Designing a minibinder against a Bdellovibrionota 4,5-dioxygenase

The target is a 4,5-dioxygenase from Bdellovibrionota, or possibly one domain of it. The binding site combines a strand near its C-terminal end, a neighbouring helix and the N-terminal tail.

Target sequence: MIFSSYHFHLYFSSHQMEIANALAAQIAEEFQLQVGRVWDRPVGPHPINSCQITVPYEKFESLASWLLVHRQGLDIFIHPEGEDDLVDHRDHIMWIGRSYDLKLDIFKK

Starting binder, 73 residues: MSDPDPDEMSFYEFFERLYEAYGSELSEEEREAFEELSEYLEENGGQFYVTSLEALRLFMFFMRMLQEKEEQQ

Modelled complex:
């Protein structure tokens, strides 16, 4: 298997904070996935508020298809956990909803 | 400016190279799926957007095909 795990990042504006918190909790409970902190500011490469979900390959399709219907206007940034963080965040990226320009300088030396 | 490393290309460019390398091994159904994906990506600026179940199934289809090719090599 080329990629065994992915990160889904829920992206949202400050006005969507309650929706983001509810959605993150629902995903953790319904899919039994590891869900990170719901950030109310940019962190790392993420240019807006975000929440990381760690998704094994076996649950990728089920979560992605569920989000197409239930994301409630949040945008989703998806990338694999590969061998190189820059490649993962620049080249192997997928979007549900709109895309954003990531702060990739943190991965460059 | 040096040429980009193949490992640094977008999924769109990656799938195009996969098609060039292995397209003759695809079934007719797989070729039709790839052509639909390619048209979709061209309409959306070359970035891979998962906007429908069909787009998602095409992505999963190509990921499985790539896994099978690696196991054969």
């Amino acid at each position: 298997m080329i990629f065994s795990s992915y990160h889904f990042h829920l992206y949202f504006s400050s006005h969507q904070m309650e929706i983001a918190n509810a959605l993150a909790a629902q995903i953790a409970e319904e899919f039994q996935l590891q869900v990170g902190r719901v950030w109310d500011r940019p962190v790392g490469p993420h240019p807006i508020n975000s929440c990381q979900i760690t998704v094994p390959y076996e649950k990728f399709e089920s979560l992605a298809s569920w989000l197409l219907v239930h994301r409630q206007g949040l945008d989703i940034f998806i990338h694999p956990e590969g061998e190189d963080d820059l490649v993962d965040h620049r080249d192997h990226i997928m979007w549900i909803g709109r895309s954003y320009d990531l702060k990739l300088d943190i991965f460059k030396k | 400016m040096s040429d980009p490393d193949p490992d640094e290309m977008s999924f769109y460019e990656f799938f195009e190279r996969l098609y060039e390398a292995y397209g003759s091994e695809l079934s007719e159904e797989e070729r039709e799926a790839f052509e639909e994906l390619s048209e979709y990506l061209e309409e959306n600026g070359g970035q891979f957007y998962v906007t429908s179940l069909e787009a998602l199934r095409l992505f999963m289809f190509f990921m499985r095909m790539l896994q099978e090719k690696e196991e054969q090599q």

Nothing here has been measured: every structure and outcome comes from structure prediction. Each variant makes substitutions in the running best, initially the starting binder, and is compared with it.

1. What does F48L do in the binder loop preceding helix 4? Prediction: It ranks lower and is dropped. F48 rests against target M94 and forms a backbone hydrogen bond with target W95. With leucine the complex cannot be placed reliably, so the value of the larger, flat ring is only an inference.

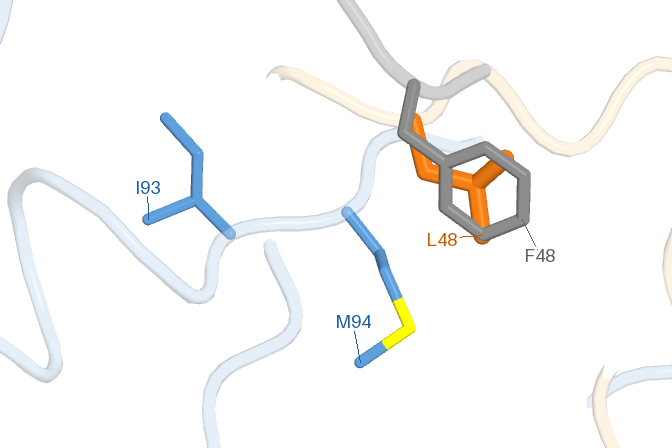
F48L beside target I93 and M94, with the old side chain gray, the new one orange and target residues blue. Throughout, dashed lines are the polar contacts of just the one model drawn; the discussion ignores those that don't recur across predictions.

2. What follows from E8Q, which removes a charge from helix 1? Prediction: The ranking is essentially unchanged, and E8 stays. Glutamate forms a salt bridge with target R90, which neutral glutamine cannot. The variant's pose is uncertain, but the tie suggests that this bridge contributes little.

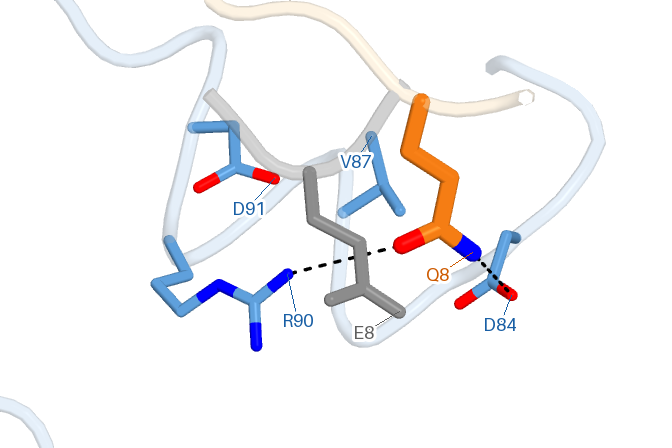
E8Q with target D84, V87, R90 and D91.

3. How does Q67N, late in helix 4, fare? Prediction: It scores above the starting binder and becomes the running best. Both amides touch target M1, but the hydrogen bond moves from the backbone of M1 to that of target I2, which binder E70 now also bonds. The shorter side chain may fit the target's tail more closely.

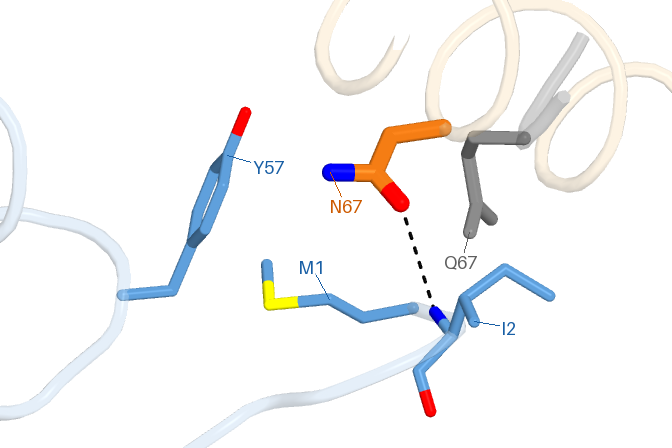
Q67N with target M1, I2 and Y57.

4. What happens with F11H in helix 2? Prediction: The modelled interface deteriorates sharply, and F11 is retained. Phenylalanine lies against target F3, H92 and M94, with a backbone hydrogen bond to target D91. Histidine yields no trustworthy pose; its smaller, polar ring probably suits this largely nonpolar patch poorly.

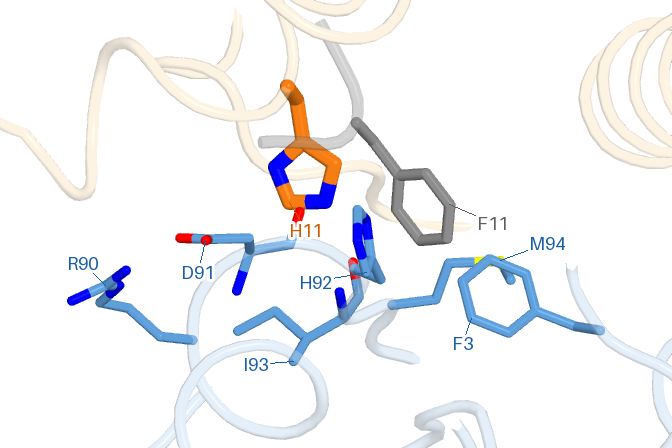
F11H with target F3 and R90 through M94.

5. What about D7R+F11W, in helices 1 and 2? Prediction: The pair strongly outperforms the running best in silico and replaces it. D7 sits near the like-charged target E83, whereas R7 leans on target I2 and F3. W11 keeps phenylalanine's contacts, adds target I93 and hydrogen-bonds to the backbone of target H92. Binder F48 also gains a backbone bond to I93. Relieved repulsion and a larger ring could both help, but their shares cannot be separated.

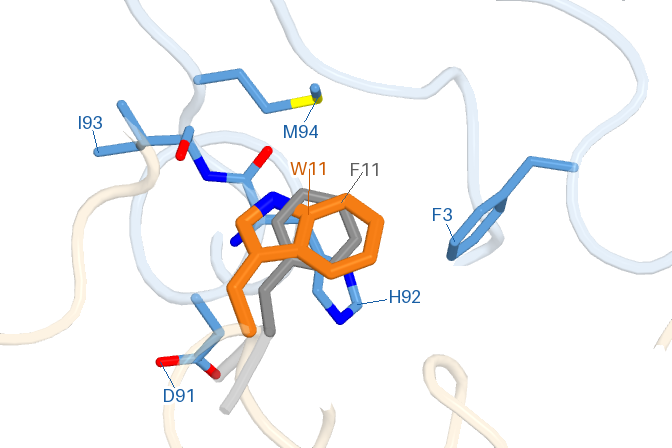
F11W with target F3 and D91 through M94.

6. What is the effect of S10N, in the loop just before helix 2? Prediction: It is predicted to stabilize the complex and is carried forward. Serine only brushes target D91 and H92, while the longer asparagine settles against D91. Binder F59 also reaches target Y6. These gains apparently outweigh losses elsewhere, including the contact of binder W11 with target I93.

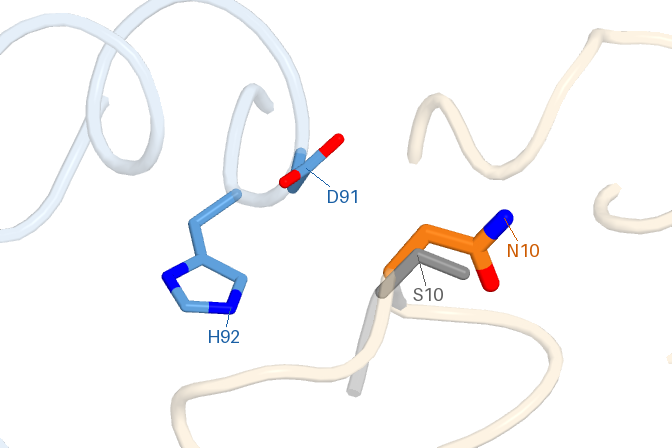
S10N with target D91 and H92.

7. How does V50I compare, in the loop before helix 4? Prediction: It scores below the running best, so valine stays. Isoleucine preserves the backbone bond to target W95 and the contact with target I96, and adds target F60 and L68. More contact does not mean a better fit here; the extra carbon may crowd the site.

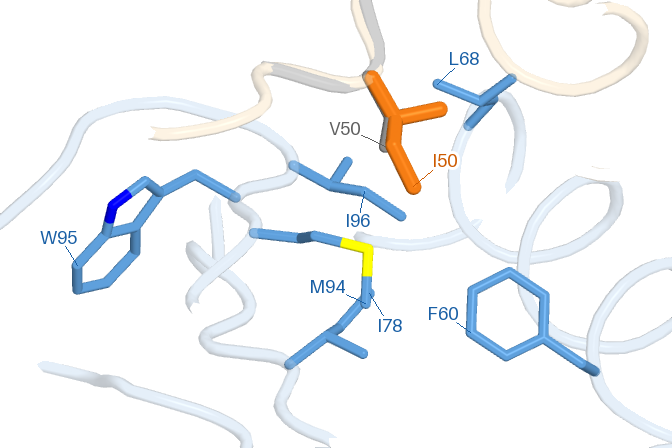
V50I with target F60, L68, I78 and M94 through I96.

8. What does F48V do in the same loop? Prediction: It ranks far lower and is discarded. Valine retains the backbone bonds to target I93 and W95 and still touches target M94, but binder V50 loses target I96 and binder F59 loses target Y6. As with leucine, a smaller side chain may support this region less well.

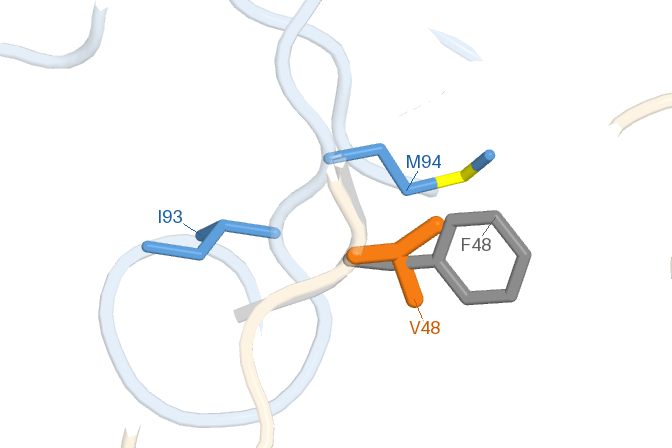
F48V with target I93 and M94.

9. What comes of L26M, in a loop away from the interface? Prediction: The variant underperforms badly in silico, and L26 remains. Neither residue holds a lasting contact with the target, yet binder W11 loses its bond to the backbone of target H92 and binder F59 loses target Y6. An indirect effect through the binder's fold is possible.

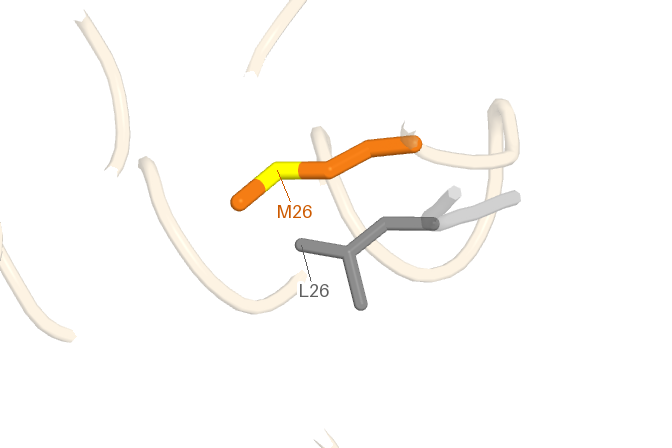
L26M, with the old binder overlaid on the new pose and no target residue near enough to draw.

10. How does E70Y fare at the end of helix 4? Prediction: It is predicted to destabilize the complex greatly and is not kept. In the running best, E70 hydrogen-bonds to the backbone of target M1; tyrosine makes no consistent target contact. Binder W11 also loses its bond to target H92. A carboxylate probably holds the exposed tail better than a bulky ring does.

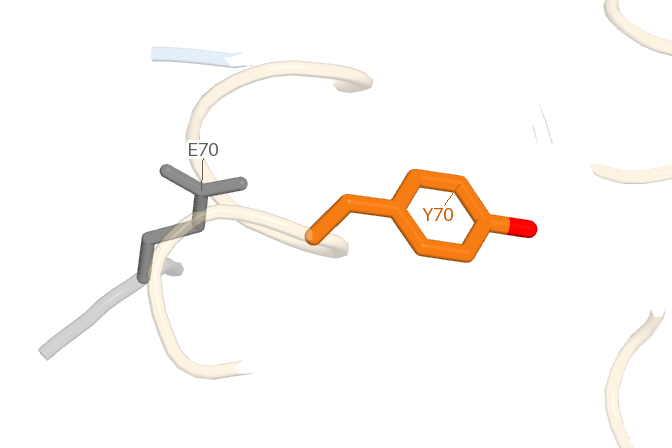
E70Y, with the old binder overlaid on the new pose and no target residue within drawing range.

11. What about R57M, earlier in helix 4? Prediction: The modelled interface deteriorates, so arginine is retained. Both side chains merely graze target E61, but binder L53 loses target S65 and L68, and binder L56 loses E61. A positive charge near that glutamate may help position the two helices.

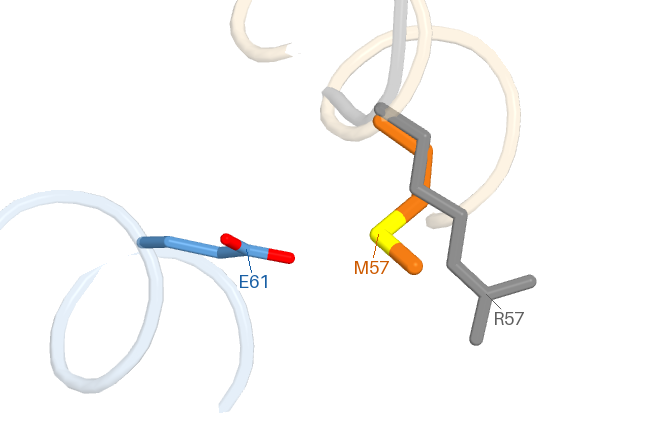
R57M with target E61.

12. What results from the neighbouring loop substitutions F48V+Y49M? Prediction: The pair ranks lower and is set aside. V48 keeps phenylalanine's contacts. M49 still lies on target W95 but gives up tyrosine's contact and hydrogen bond with target S99. The drop is milder than for F48V alone, hinting that methionine partly compensates, though the contacts do not show how.

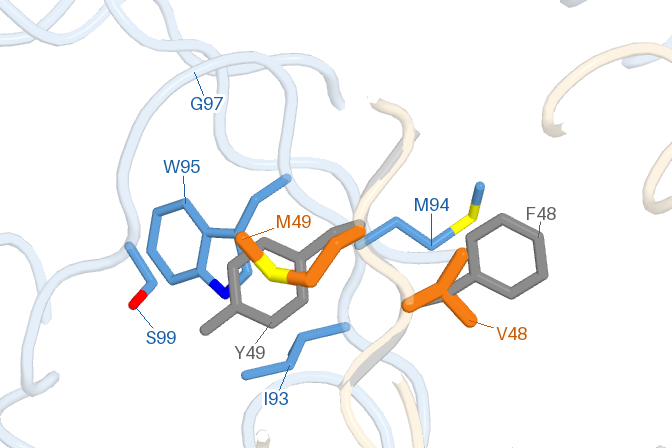
F48V+Y49M with target I93, M94, W95, G97 and S99.

13. How does P6F+Y49M+T51D fare, spanning helix 1 and the loop before helix 4? Prediction: It scores above the running best, and all three substitutions are carried forward. F6 skims target H92, as proline did, and also target I2. M49 keeps target W95 but loses target S99, and D51 lightly touches target L68, where threonine had no stable contact. Binder F14, V50 and M63 gain target I2, M94 and F3, respectively. Better nonpolar packing may explain the result, but no single substitution can be credited.

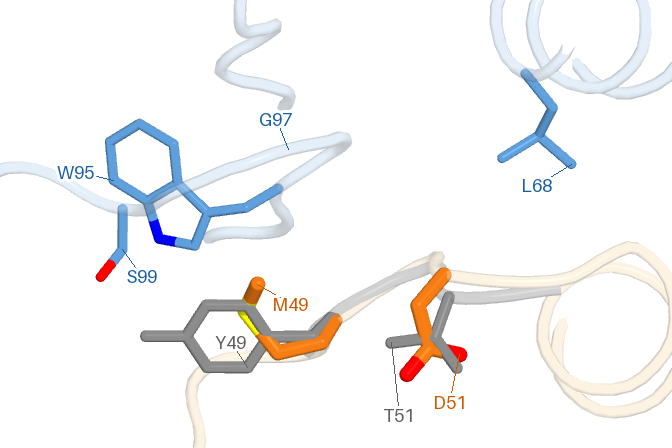
Y49M and T51D with target L68, W95, G97 and S99.

14. What happens when that loop carries F48V+V50I? Prediction: The pair scores far below the running best and is dropped. The backbone bonds persist, and I50 exchanges target M94 for target F60. Binder F14, F59 and M63 lose target F3, Y6 and Y57, respectively. Each substitution has already ranked lower alone, and both may contribute here.

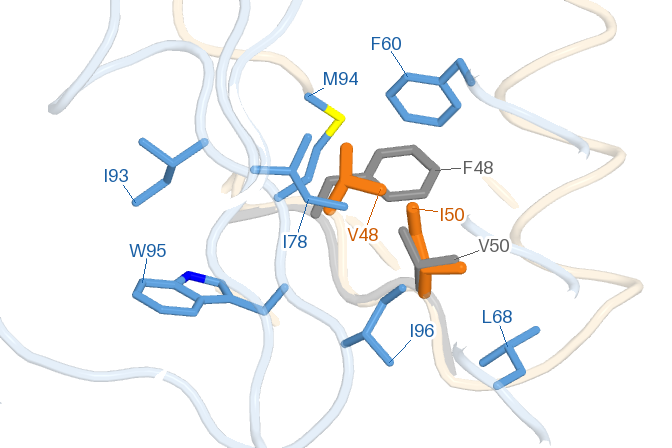
F48V+V50I with target F60, L68, I78 and I93 through I96.

15. What does E39A+V50I+F61K do, across helix 3, the loop and helix 4? Prediction: It ranks much lower and is not adopted. Binder positions 39 and 61 make no sustained target contact before or after. I50 adds target F60, while binder F59 loses target Y6. Replacing binder F61 with a charged residue might disturb the fold, but the cause cannot be isolated.

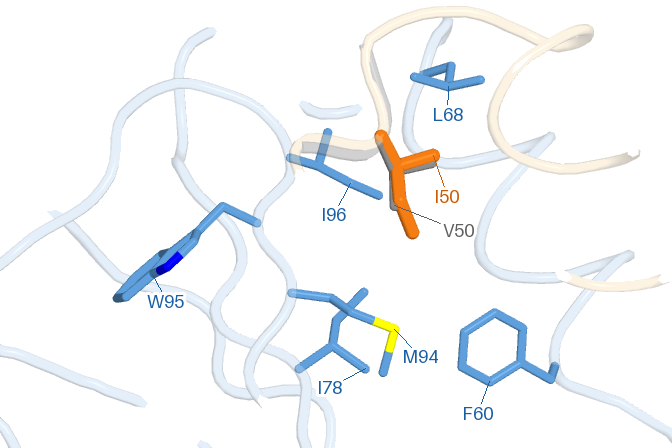
V50I with target F60, L68, I78 and M94 through I96.

16. How does F48V alone behave in the current running best? Prediction: The modelled interface deteriorates severely, and F48 stays. Valine preserves the local contacts, and binder G46 even gains backbone bonds to target H92 and I93, while binder L53 loses target S65. The extra bonds apparently cannot make up for the missing ring.

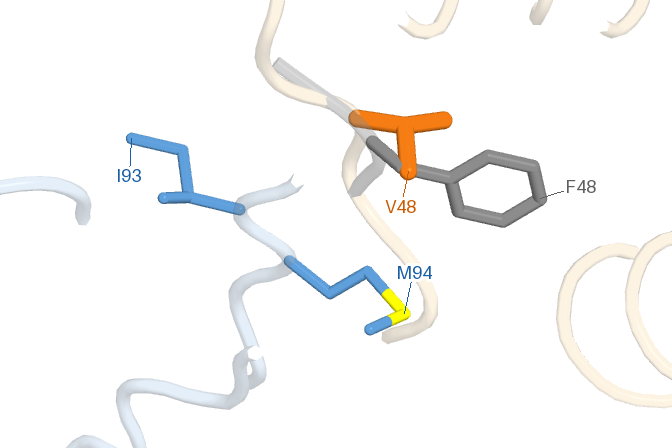
F48V beside target I93 and M94.

17. And the loop substitution L26M in this background? Prediction: It again falls far below the running best and is discarded. Position 26 remains off the interface. Binder R64 gains a salt bridge with target E61, and binder F59 loses target Y6. These shifts do not readily explain so large a drop.

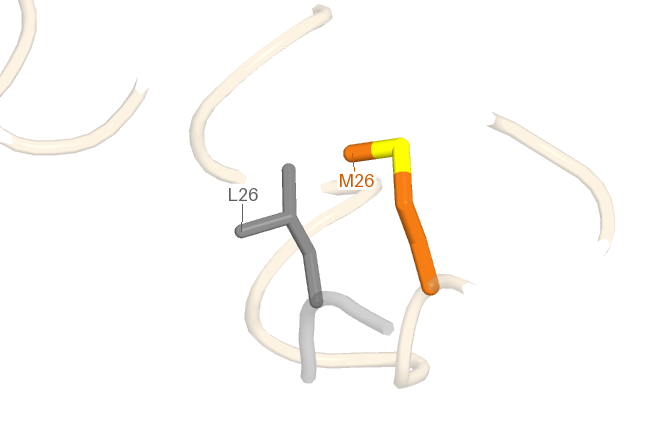
L26M, with the old binder superposed on the new pose and no target residue close enough to show.

18. What follows from M9S+W11H+L66Y, in the first loop, helix 2 and helix 4? Prediction: The trio is predicted to destabilize the complex markedly and is rejected. S9 loses methionine's backbone bond to target H92. H11 touches only target D91, surrendering tryptophan's hydrogen bonds and its contacts with target F3, H92 and M94. Y66 leaves target I2 and just grazes H92. This echoes F11H, although all three substitutions may share the blame.

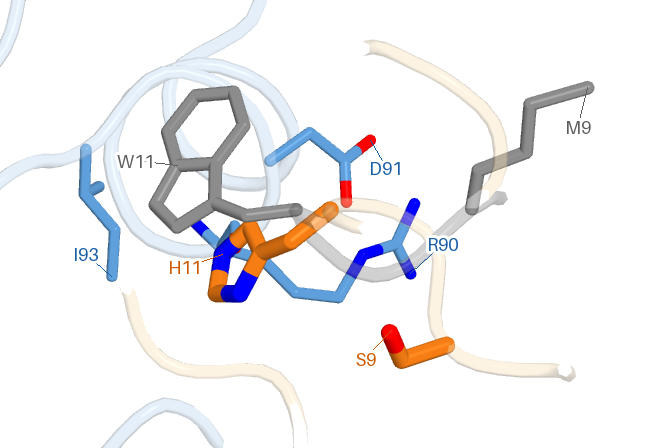
W11H and M9S with target R90, D91 and I93, the old binder overlaid on the new pose.

19. What is the effect of K69L in helix 4? Prediction: It ranks about level with the running best, which stays in place. Neither lysine nor leucine engages the target consistently, so the charge at this position seems to matter little.

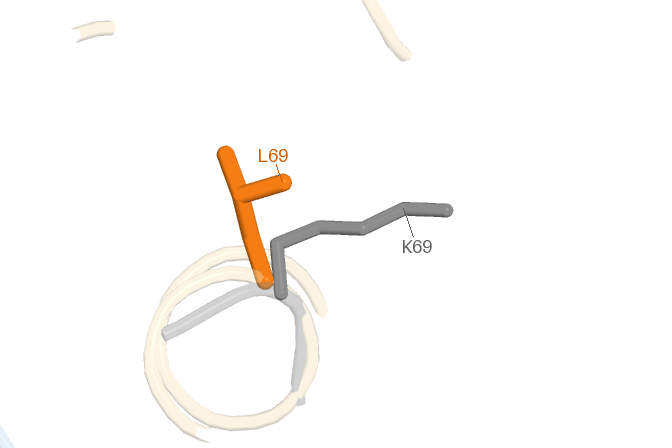
K69L, with no target residue near enough to draw.

The overall best is variant 13, which carries P6F+D7R+S10N+F11W+Y49M+T51D+Q67N. It ranks far above the starting binder, and its interface is predicted with confidence.

Final binder: MSDPDFREMNWYEFFERLYEAYGSELSEEEREAFEELSEYLEENGGQFMVDSLEALRLFMFFMRMLNEKEEQQ

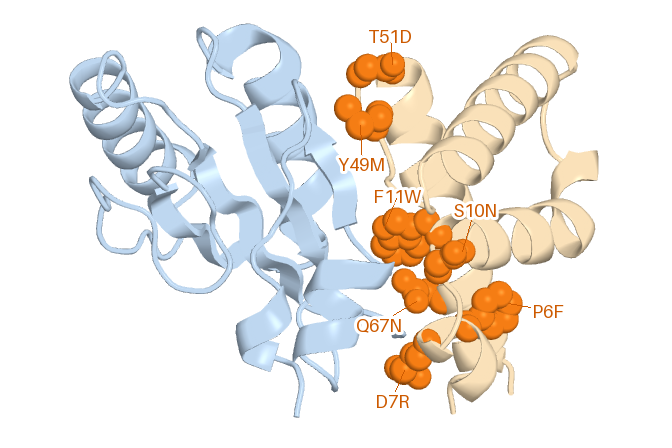
The whole final complex, with the target pale blue, the binder pale orange and side chains that differ from the start as orange spheres.

What does this target want from a binder? The predictions favor backbone pairing of binder positions 48 and 50 with target I93 and W95, using phenylalanine at 48 and compact valine at 50. They also favor a large aromatic at binder position 11, over target F3, H92 and M94, with asparagine at 10 against target D91. Tryptophan at 11 and arginine at 7 are supported only as a pair, and F6, M49 and D51 chiefly as a group.

In the model, nonpolar binder residues L53, L56, F59, M60 and M63 cover the target helix from Y57 to L68, though none is varied here. At the target's N-terminal tail, the predictions favor hydrogen-bonding side chains, binder N67 and E70. They argue against smaller aliphatic residues at binder position 48, isoleucine at 50, histidine at 11, tyrosine at 70 and methionine at 57 or 26, even though position 26 lies outside the interface.